Interviewer: An arginine sits on a strand of the target, a ferredoxin from unclassified Candidatus Peregrinibacteria, with acidic side chains on one side and a loop on the other. Our binder is a nanobody, numbered sequentially rather than by an antibody scheme.

The target is: MSDENNSAMPNSGPVVRSDGYELEVDRDLCVTLAVCLGLAPETFELDTEGKAVFKNPEGEDIHTLLEAAKGCPVNAIIIRNKEGKRLWPDPEVD

The starting nanobody is: QVQLQESGGGLVQPGGSLRLSCAASGFTFSIYYMRWYRQAPGEEREFVAFINKNGDRINYADSVKGRFTISRDNGKNTLYLQMNSLKPEDTAVYFCVANEKRGDYSWGQGTQVTVSS

Backbone model:
Amino acid sequence: MSDENNSAMPNSGPVVRSDGYELEVDRDLCVTLAVCLGLAPETFELDTEGKAVFKNPEGEDIHTLLEAAKGCPVNAIIIRNKEGKRLWPDPEVD
Amino acid sequence: QVQLQESGGGLVQPGGSLRLSCAASGFTFSIYYMRWYRQAPGEEREFVAFINKNGDRINYADSVKGRFTISRDNGKNTLYLQMNSLKPEDTAVYFCVANEKRGDYSWGQGTQVTVSS
């Protein structure tokens, strides 16, 4: 995504990757914790409010992104497969 | 139960326009994320457009940017897709999709769009 083409919208997704997986950062839950970003540094960056946003949703493989999502203690990273089924946060804990 | 009924599909010439509608019932429409997906014959389902609850966050697939416009009317429980400058490559079944922020997708039945001379 390029900010040249849009008005000023935070890049928190949802965004659909080329492999069909969908990613989203829930900005309402997101806190300034670098743990998730440390696991996926090519995908995420922090915005000026200290919230995780996408710099490159294709930056890591999906396995790495699942590990980053699991490392977030507030479960702010949401991942769905190409059929739209939620893989994370864990659907069986609902 | 989430119920989604698409309409507005049909046959149109290249360069033409169509407006798809999706009538929603069985849930509180105003708190759901809404999307359009499409599926061409022999292909996997492809993301087209996303709109959040109040319409202030919208995303499009690169292939439709500038030509398609997603919108919603929370007073009428209806999702729309305005499709302009249609191309043969846009031929597909178009699906209305709904989810709660943390929920799975619920899929409509689809409406056929065919762009052909």

How do they meet?

Designer: That arginine, Arg80, hydrogen-bonds to the backbone of the binder's CDR3 loop. CDR1 faces the target's Glu22 and Glu24, and CDR2 lies by its Pro14 loop. All structures and effects here are model predictions, plausible but unverified.

Interviewer: The first mutant has tyrosine in place of Arg102 and tryptophan in place of Tyr105, both in CDR3. What happens?

Designer: It is predicted to improve binding and becomes the working design. Arg102 forms a salt bridge with the target's Asp26; tyrosine hydrogen-bonds there instead and adds packing against Ile78 and Arg86. Trp105 gives up a hydrogen bond to Glu22 but still covers Arg80 and Gly84. Broader packing may outweigh the lost polar contacts, though either mutation could be responsible.

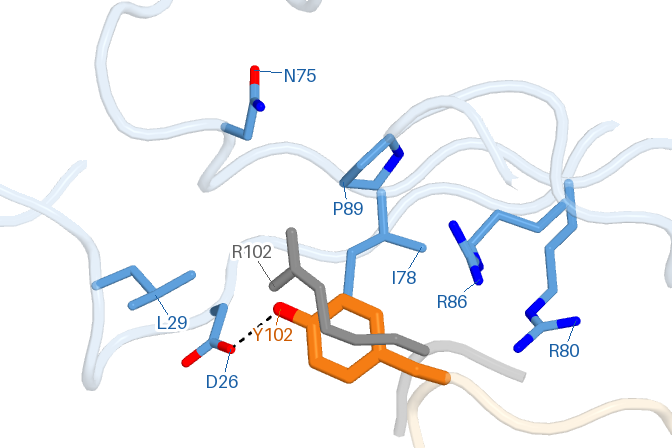
Tyrosine (new, orange) in place of Arg102 (old, gray), with the target's Asp26, Ile78, Arg86 and Pro89 in blue. The close-ups each come from a single predicted structure, whose polar contacts are dashed; some don't hold up in repeat predictions, and the text doesn't count them.

Interviewer: What about serines in place of Asp56 and Arg57, in CDR2?

Designer: They are predicted to be neutral, so the working design stands. Arg57 rests on the target's Met9, which Asp56 only grazes, while the serines brush the stretch around Ala8. That Arg57 contact seems dispensable.

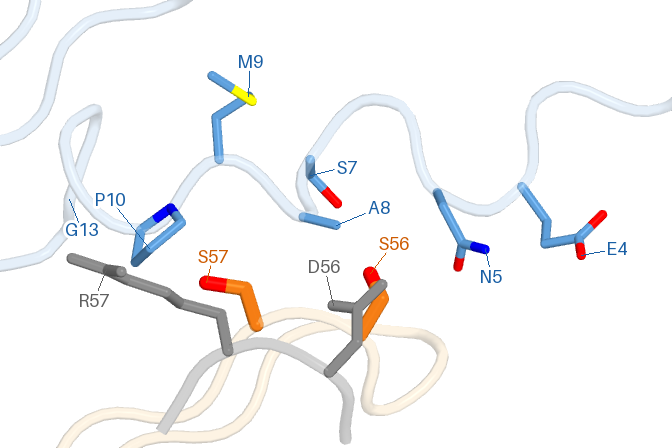
Serines in place of Asp56 and Arg57, near the target's Ser7, Ala8 and Met9.

Interviewer: And glycine in place of Arg57, with phenylalanine in place of Lys101?

Designer: That is predicted to impair binding severely, and no reliable complex emerges. Lys101, in CDR3, pairs with the target's Asp26 and lies along Glu24 and Ile78. Phenylalanine cannot answer that negative charge, although glycine might also loosen CDR2.

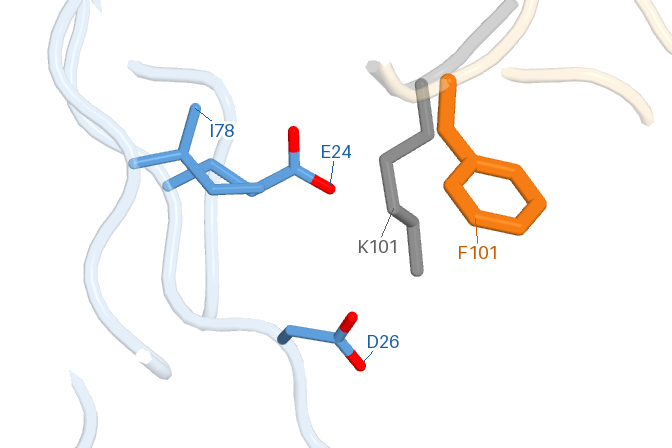
Phenylalanine in place of Lys101, overlaid on the earlier pose beside the target's Glu24, Asp26 and Ile78.

Interviewer: Suppose we put glycine in place of Asn59 and tyrosine in place of Lys101.

Designer: The calculation disfavors it. Tyr101 hydrogen-bonds to the target's Glu24 but forfeits the Asp26 salt bridge, and the binder's Tyr33 loses its contacts. In CDR2, glycine removes Asn59's hydrogen bond to the Pro14 backbone. Any of these losses could matter.

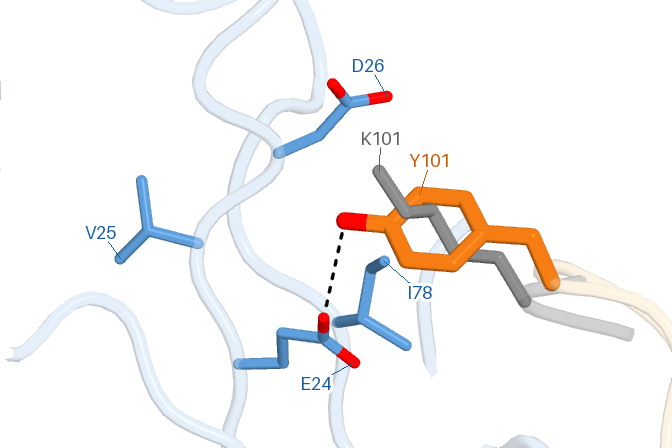
Tyrosine in place of Lys101, beside the target's Glu24, Asp26 and Ile78.

Interviewer: How about serine in place of Asn99 and leucine in place of Gly103?

Designer: The pair is predicted to be highly deleterious, leaving the placement uncertain. Asn99 hardly reaches the target's Arg80, whereas Gly103 bonds to it through the backbone. Leucine may crowd this part of CDR3, but serine could contribute too.

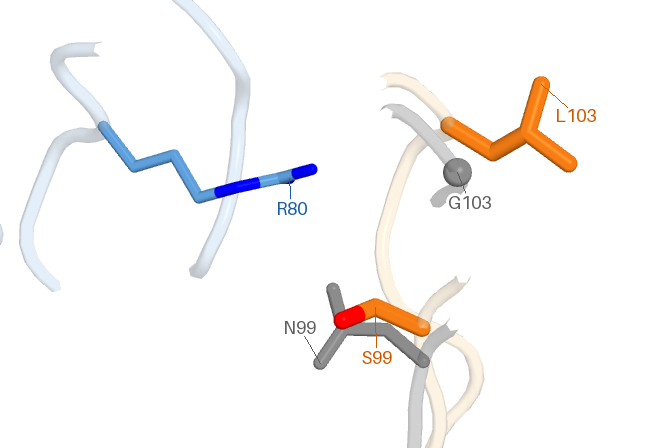
Serine in place of Asn99 and leucine in place of Gly103, by the target's Arg80.

Interviewer: Next is histidine in place of Tyr33, with asparagine in place of Glu100.

Designer: This is strongly disfavored by the calculation, which finds no convincing pose. Tyr33, in CDR1, touches the target's Pro14 and hydrogen-bonds to Glu24, while Glu100 only skims Arg80. The cause could lie at either position.

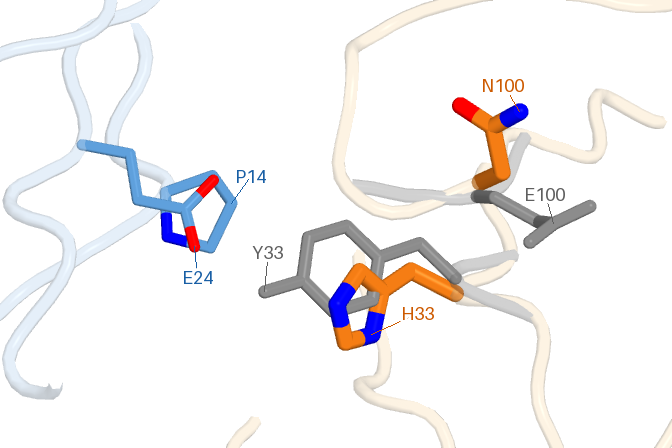
Histidine in place of Tyr33 and asparagine in place of Glu100, overlaid on the earlier pose with the target's Pro14 and Glu24.

Interviewer: What of glutamine in place of Tyr33 and glycine in place of Asp56?

Designer: They are predicted to be harmless, but bring no gain and are not kept. Gln33 scarcely meets the target's Glu24, and position 56 still just brushes Met9. Tyr33's contacts thus appear expendable, which casts suspicion on the Glu100 mutation in the previous mutant.

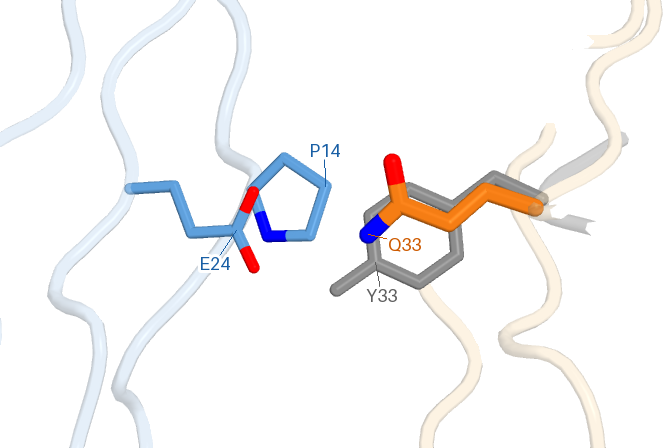
Glutamine in place of Tyr33, near the target's Pro14 and Glu24.

Interviewer: And alanine in place of Tyr33, with aspartate in place of Gly103?

Designer: That mutant is predicted to impair binding. Ala33 makes no lasting contact. Asp103 keeps the backbone bond to the target's Arg80, but the binder's Lys101 comes away from Glu24 and Ile78. A side chain at 103 may disturb CDR3, though alanine's share is unresolved.

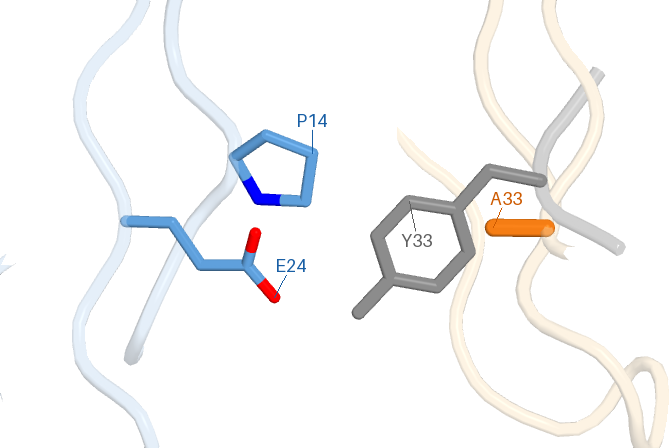
Alanine in place of Tyr33, near the target's Pro14 and Glu24.

Interviewer: Then valine in place of Ile58 and aspartate in place of Glu100?

Designer: They are predicted to be very harmful, with no dependable pose. Contacts don't explain it: Ile58, in CDR2, has no steady partner, and Glu100 is marginal. Either might support its loop's shape.

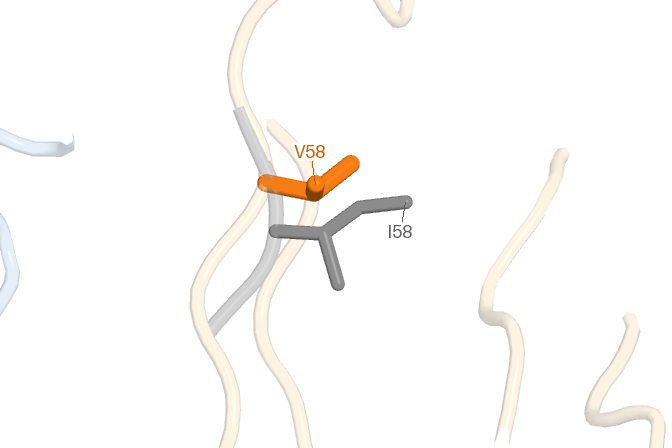
Valine in place of Ile58, with no target residue close enough to draw.

Interviewer: What does arginine in place of Tyr33 do, alongside valine in place of Arg57?

Designer: The combination is favored by the calculation and becomes the working design. Arg33 forms a salt bridge with the target's Glu24, replacing tyrosine's hydrogen bond and packing, while Val57 rests on Ala8 rather than Met9. Charge pairing is a plausible reason, but valine may help too.

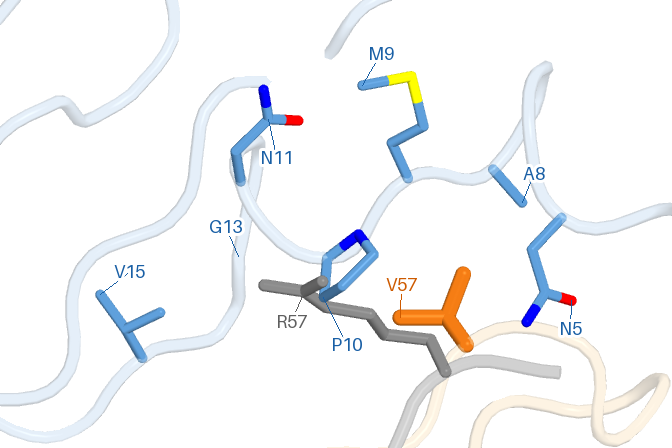
Valine in place of Arg57, near the target's Ala8 and Met9.

Interviewer: Now proline in place of Arg33 and leucine in place of Phe50?

Designer: Those are predicted to be strongly deleterious. Pro33 touches the target's Pro14 but loses the Glu24 salt bridge. Leu50, in CDR2, reaches Val15 as well as Pro14, and the binder's Asn59 switches its hydrogen bond from Pro14 to Val16. The binder seems to slip into a poorer position.

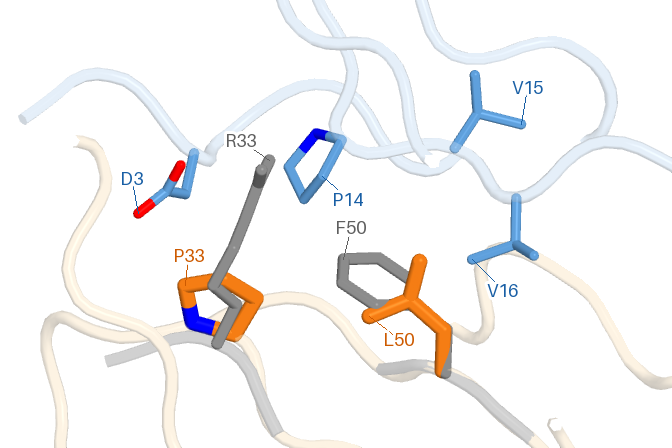
Proline in place of Arg33 and leucine in place of Phe50, with the old binder overlaid on the new pose by the target's Pro14, Val15 and Val16.

Interviewer: How do aspartate in place of Asn52 and tyrosine in place of Val57 fare?

Designer: They are predicted to be beneficial, and both enter the working design. Where valine meets the target's Ala8, tyrosine lies against Gly13 and Pro14 and hydrogen-bonds to Asn11 and the Pro14 backbone. The binder's Asp56 also settles on Met9. A flat ring with a polar tip probably suits this exposed loop. Neither residue at 52 makes steady contact, though an indirect effect is possible.

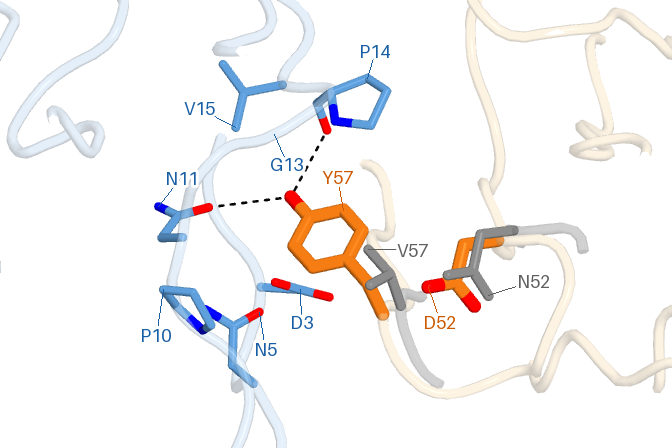
Aspartate in place of Asn52 and tyrosine in place of Val57, by the target's Asn11, Gly13 and Pro14.

Interviewer: What about threonine in place of Ile58 and histidine in place of Tyr102?

Designer: The calculation disfavors them heavily. His102 keeps the hydrogen bond to the target's Asp26 and touches Ile78, but no longer packs against Arg86 or Pro89. Its smaller ring may cover too little. Position 58 still has no steady partner, yet both mutants altering it fare badly, so it may share the blame.

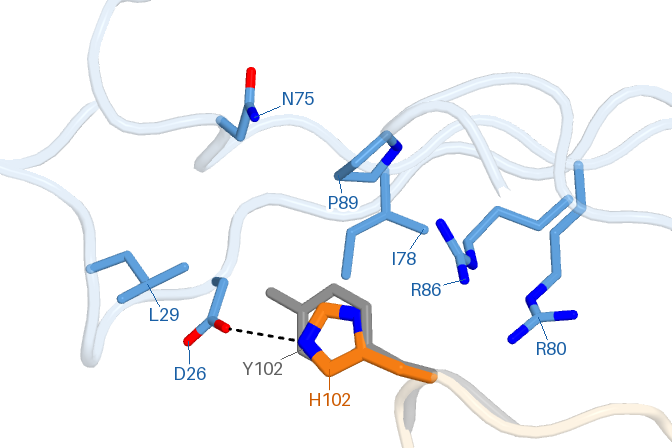
Histidine in place of Tyr102, among the target's Asp26, Ile78, Arg86 and Pro89.

Interviewer: And tyrosine in place of Phe50, with lysine in place of Tyr57?

Designer: That is predicted to be harmful. Tyr50 sits on the target's Pro14 as phenylalanine does. Lys57 offers only a hydrogen bond to the Gly13 backbone, so losing the ring's packing and bonds is the likelier cause.

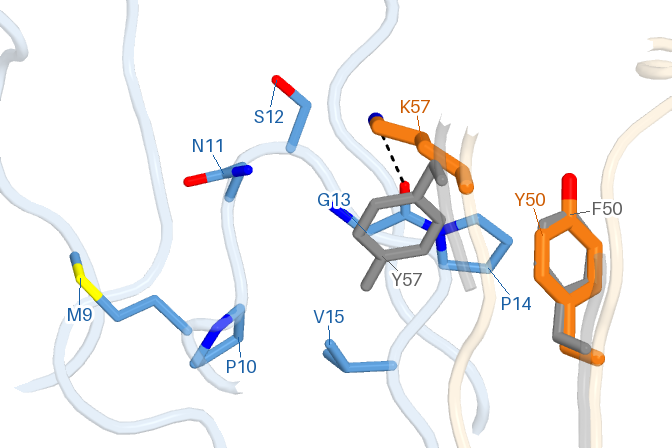
Tyrosine in place of Phe50 and lysine in place of Tyr57, near the target's Asn11, Gly13 and Pro14.

Interviewer: Suppose we have lysine in place of Arg35 and aspartate in place of Tyr57.

Designer: This is predicted to impair binding greatly. Lys35, in CDR1, preserves the salt bridge to the target's Glu22, but the binder's Arg33 now lies near the like-charged Arg80. Asp57 hardly reaches Gly13. The uncovered loop probably costs something, and the rearranged charges may add to it.

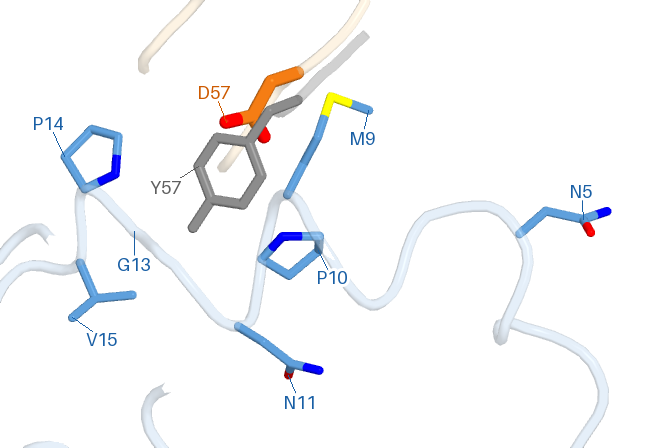
Aspartate in place of Tyr57, near the target's Asn11, Gly13 and Pro14.

Interviewer: What about glutamate in place of Tyr57 and arginine in place of Lys101?

Designer: The mutant is predicted to be deleterious. Arg101 extends lysine's Asp26 salt bridge to the target's Glu24 and Asp28, but Glu57 merely grazes Gly13. The lost tyrosine may outweigh the extra charge pairing; arginine's own effect is unknown.

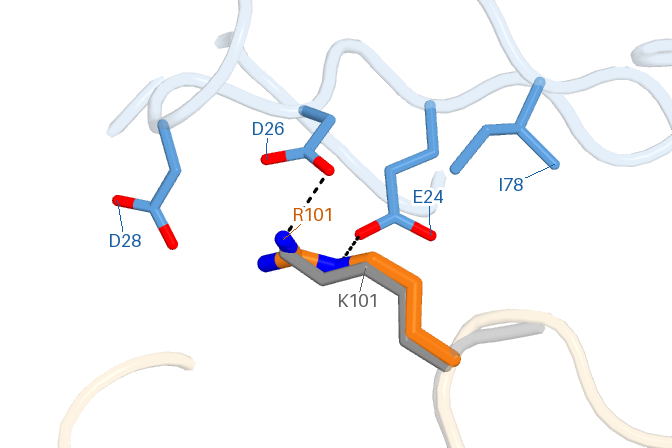
Arginine in place of Lys101, beside the target's Glu24, Asp26, Asp28 and Ile78.

Interviewer: And glutamate in place of Arg33, with aspartate in place of Tyr102?

Designer: Together they are predicted to be severely harmful. Glu33 faces the target's Glu24 with a like charge, and Asp102 loses tyrosine's packing and hydrogen bonds. The binder's Lys101 abandons Asp26, Ile78 and Arg80 for Glu24. Acids probably fit poorly against this already acidic patch.

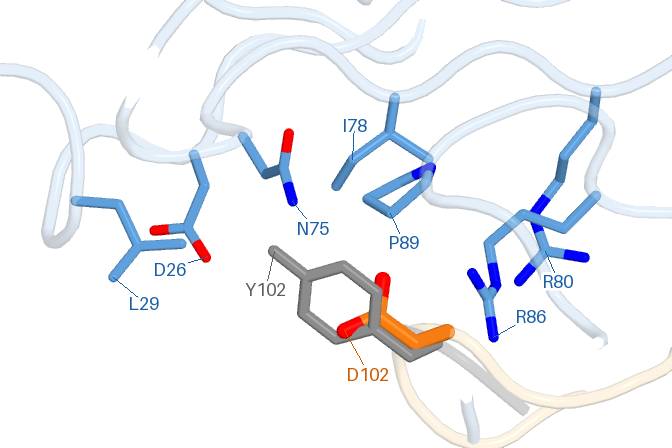
Aspartate in place of Tyr102, near the target's Asp26, Ile78, Arg80 and Arg86.

Interviewer: Which design comes out best overall?

Designer: The working design carrying Arg33, Asp52, Tyr57, Tyr102 and Trp105. It is predicted to bind far better than the start, with a confidently modelled interface.

Its sequence is: QVQLQESGGGLVQPGGSLRLSCAASGFTFSIYRMRWYRQAPGEEREFVAFIDKNGDYINYADSVKGRFTISRDNGKNTLYLQMNSLKPEDTAVYFCVANEKYGDWSWGQGTQVTVSS

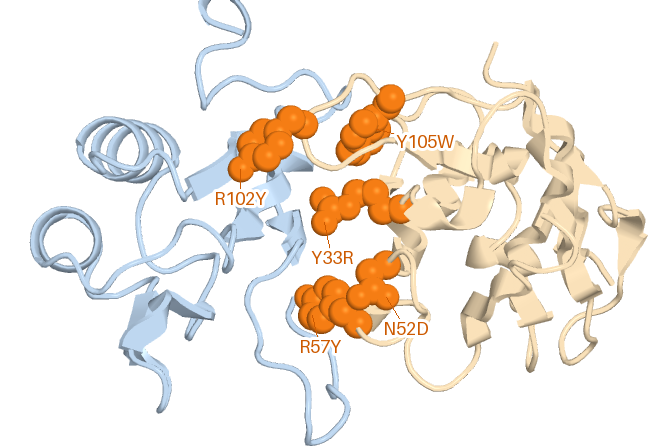
The final complex, with the target pale blue, the binder pale orange and side chains that differ from the start as orange spheres.

Interviewer: So what does this target want from a binder?

Designer: The predictions favor positive side chains at binder positions 33, 35 and 101, facing the target's Glu24, Glu22 and Asp26. They favor tyrosines that both pack and hydrogen-bond, at 57 on the Asn11 to Pro14 loop and at 102 between Asp26, Ile78, Arg86 and Pro89. The binder's Phe50 and Asn59 hold Pro14, while Trp105 and the backbone at Lys101 and Gly103 hold Arg80. At the edges, its framework residues Glu44, Phe47 and Lys65 meet the target's Lys82, Val16 and Glu4.

Because the mutations come in pairs, individual effects remain inferences. Still, the predictions argue against acids at 33 or 102, uncharged rings at 101, side chains at 103 and trading Tyr57 for a charged residue. They also favor leaving Ile58 and Glu100 alone, however little those touch the target.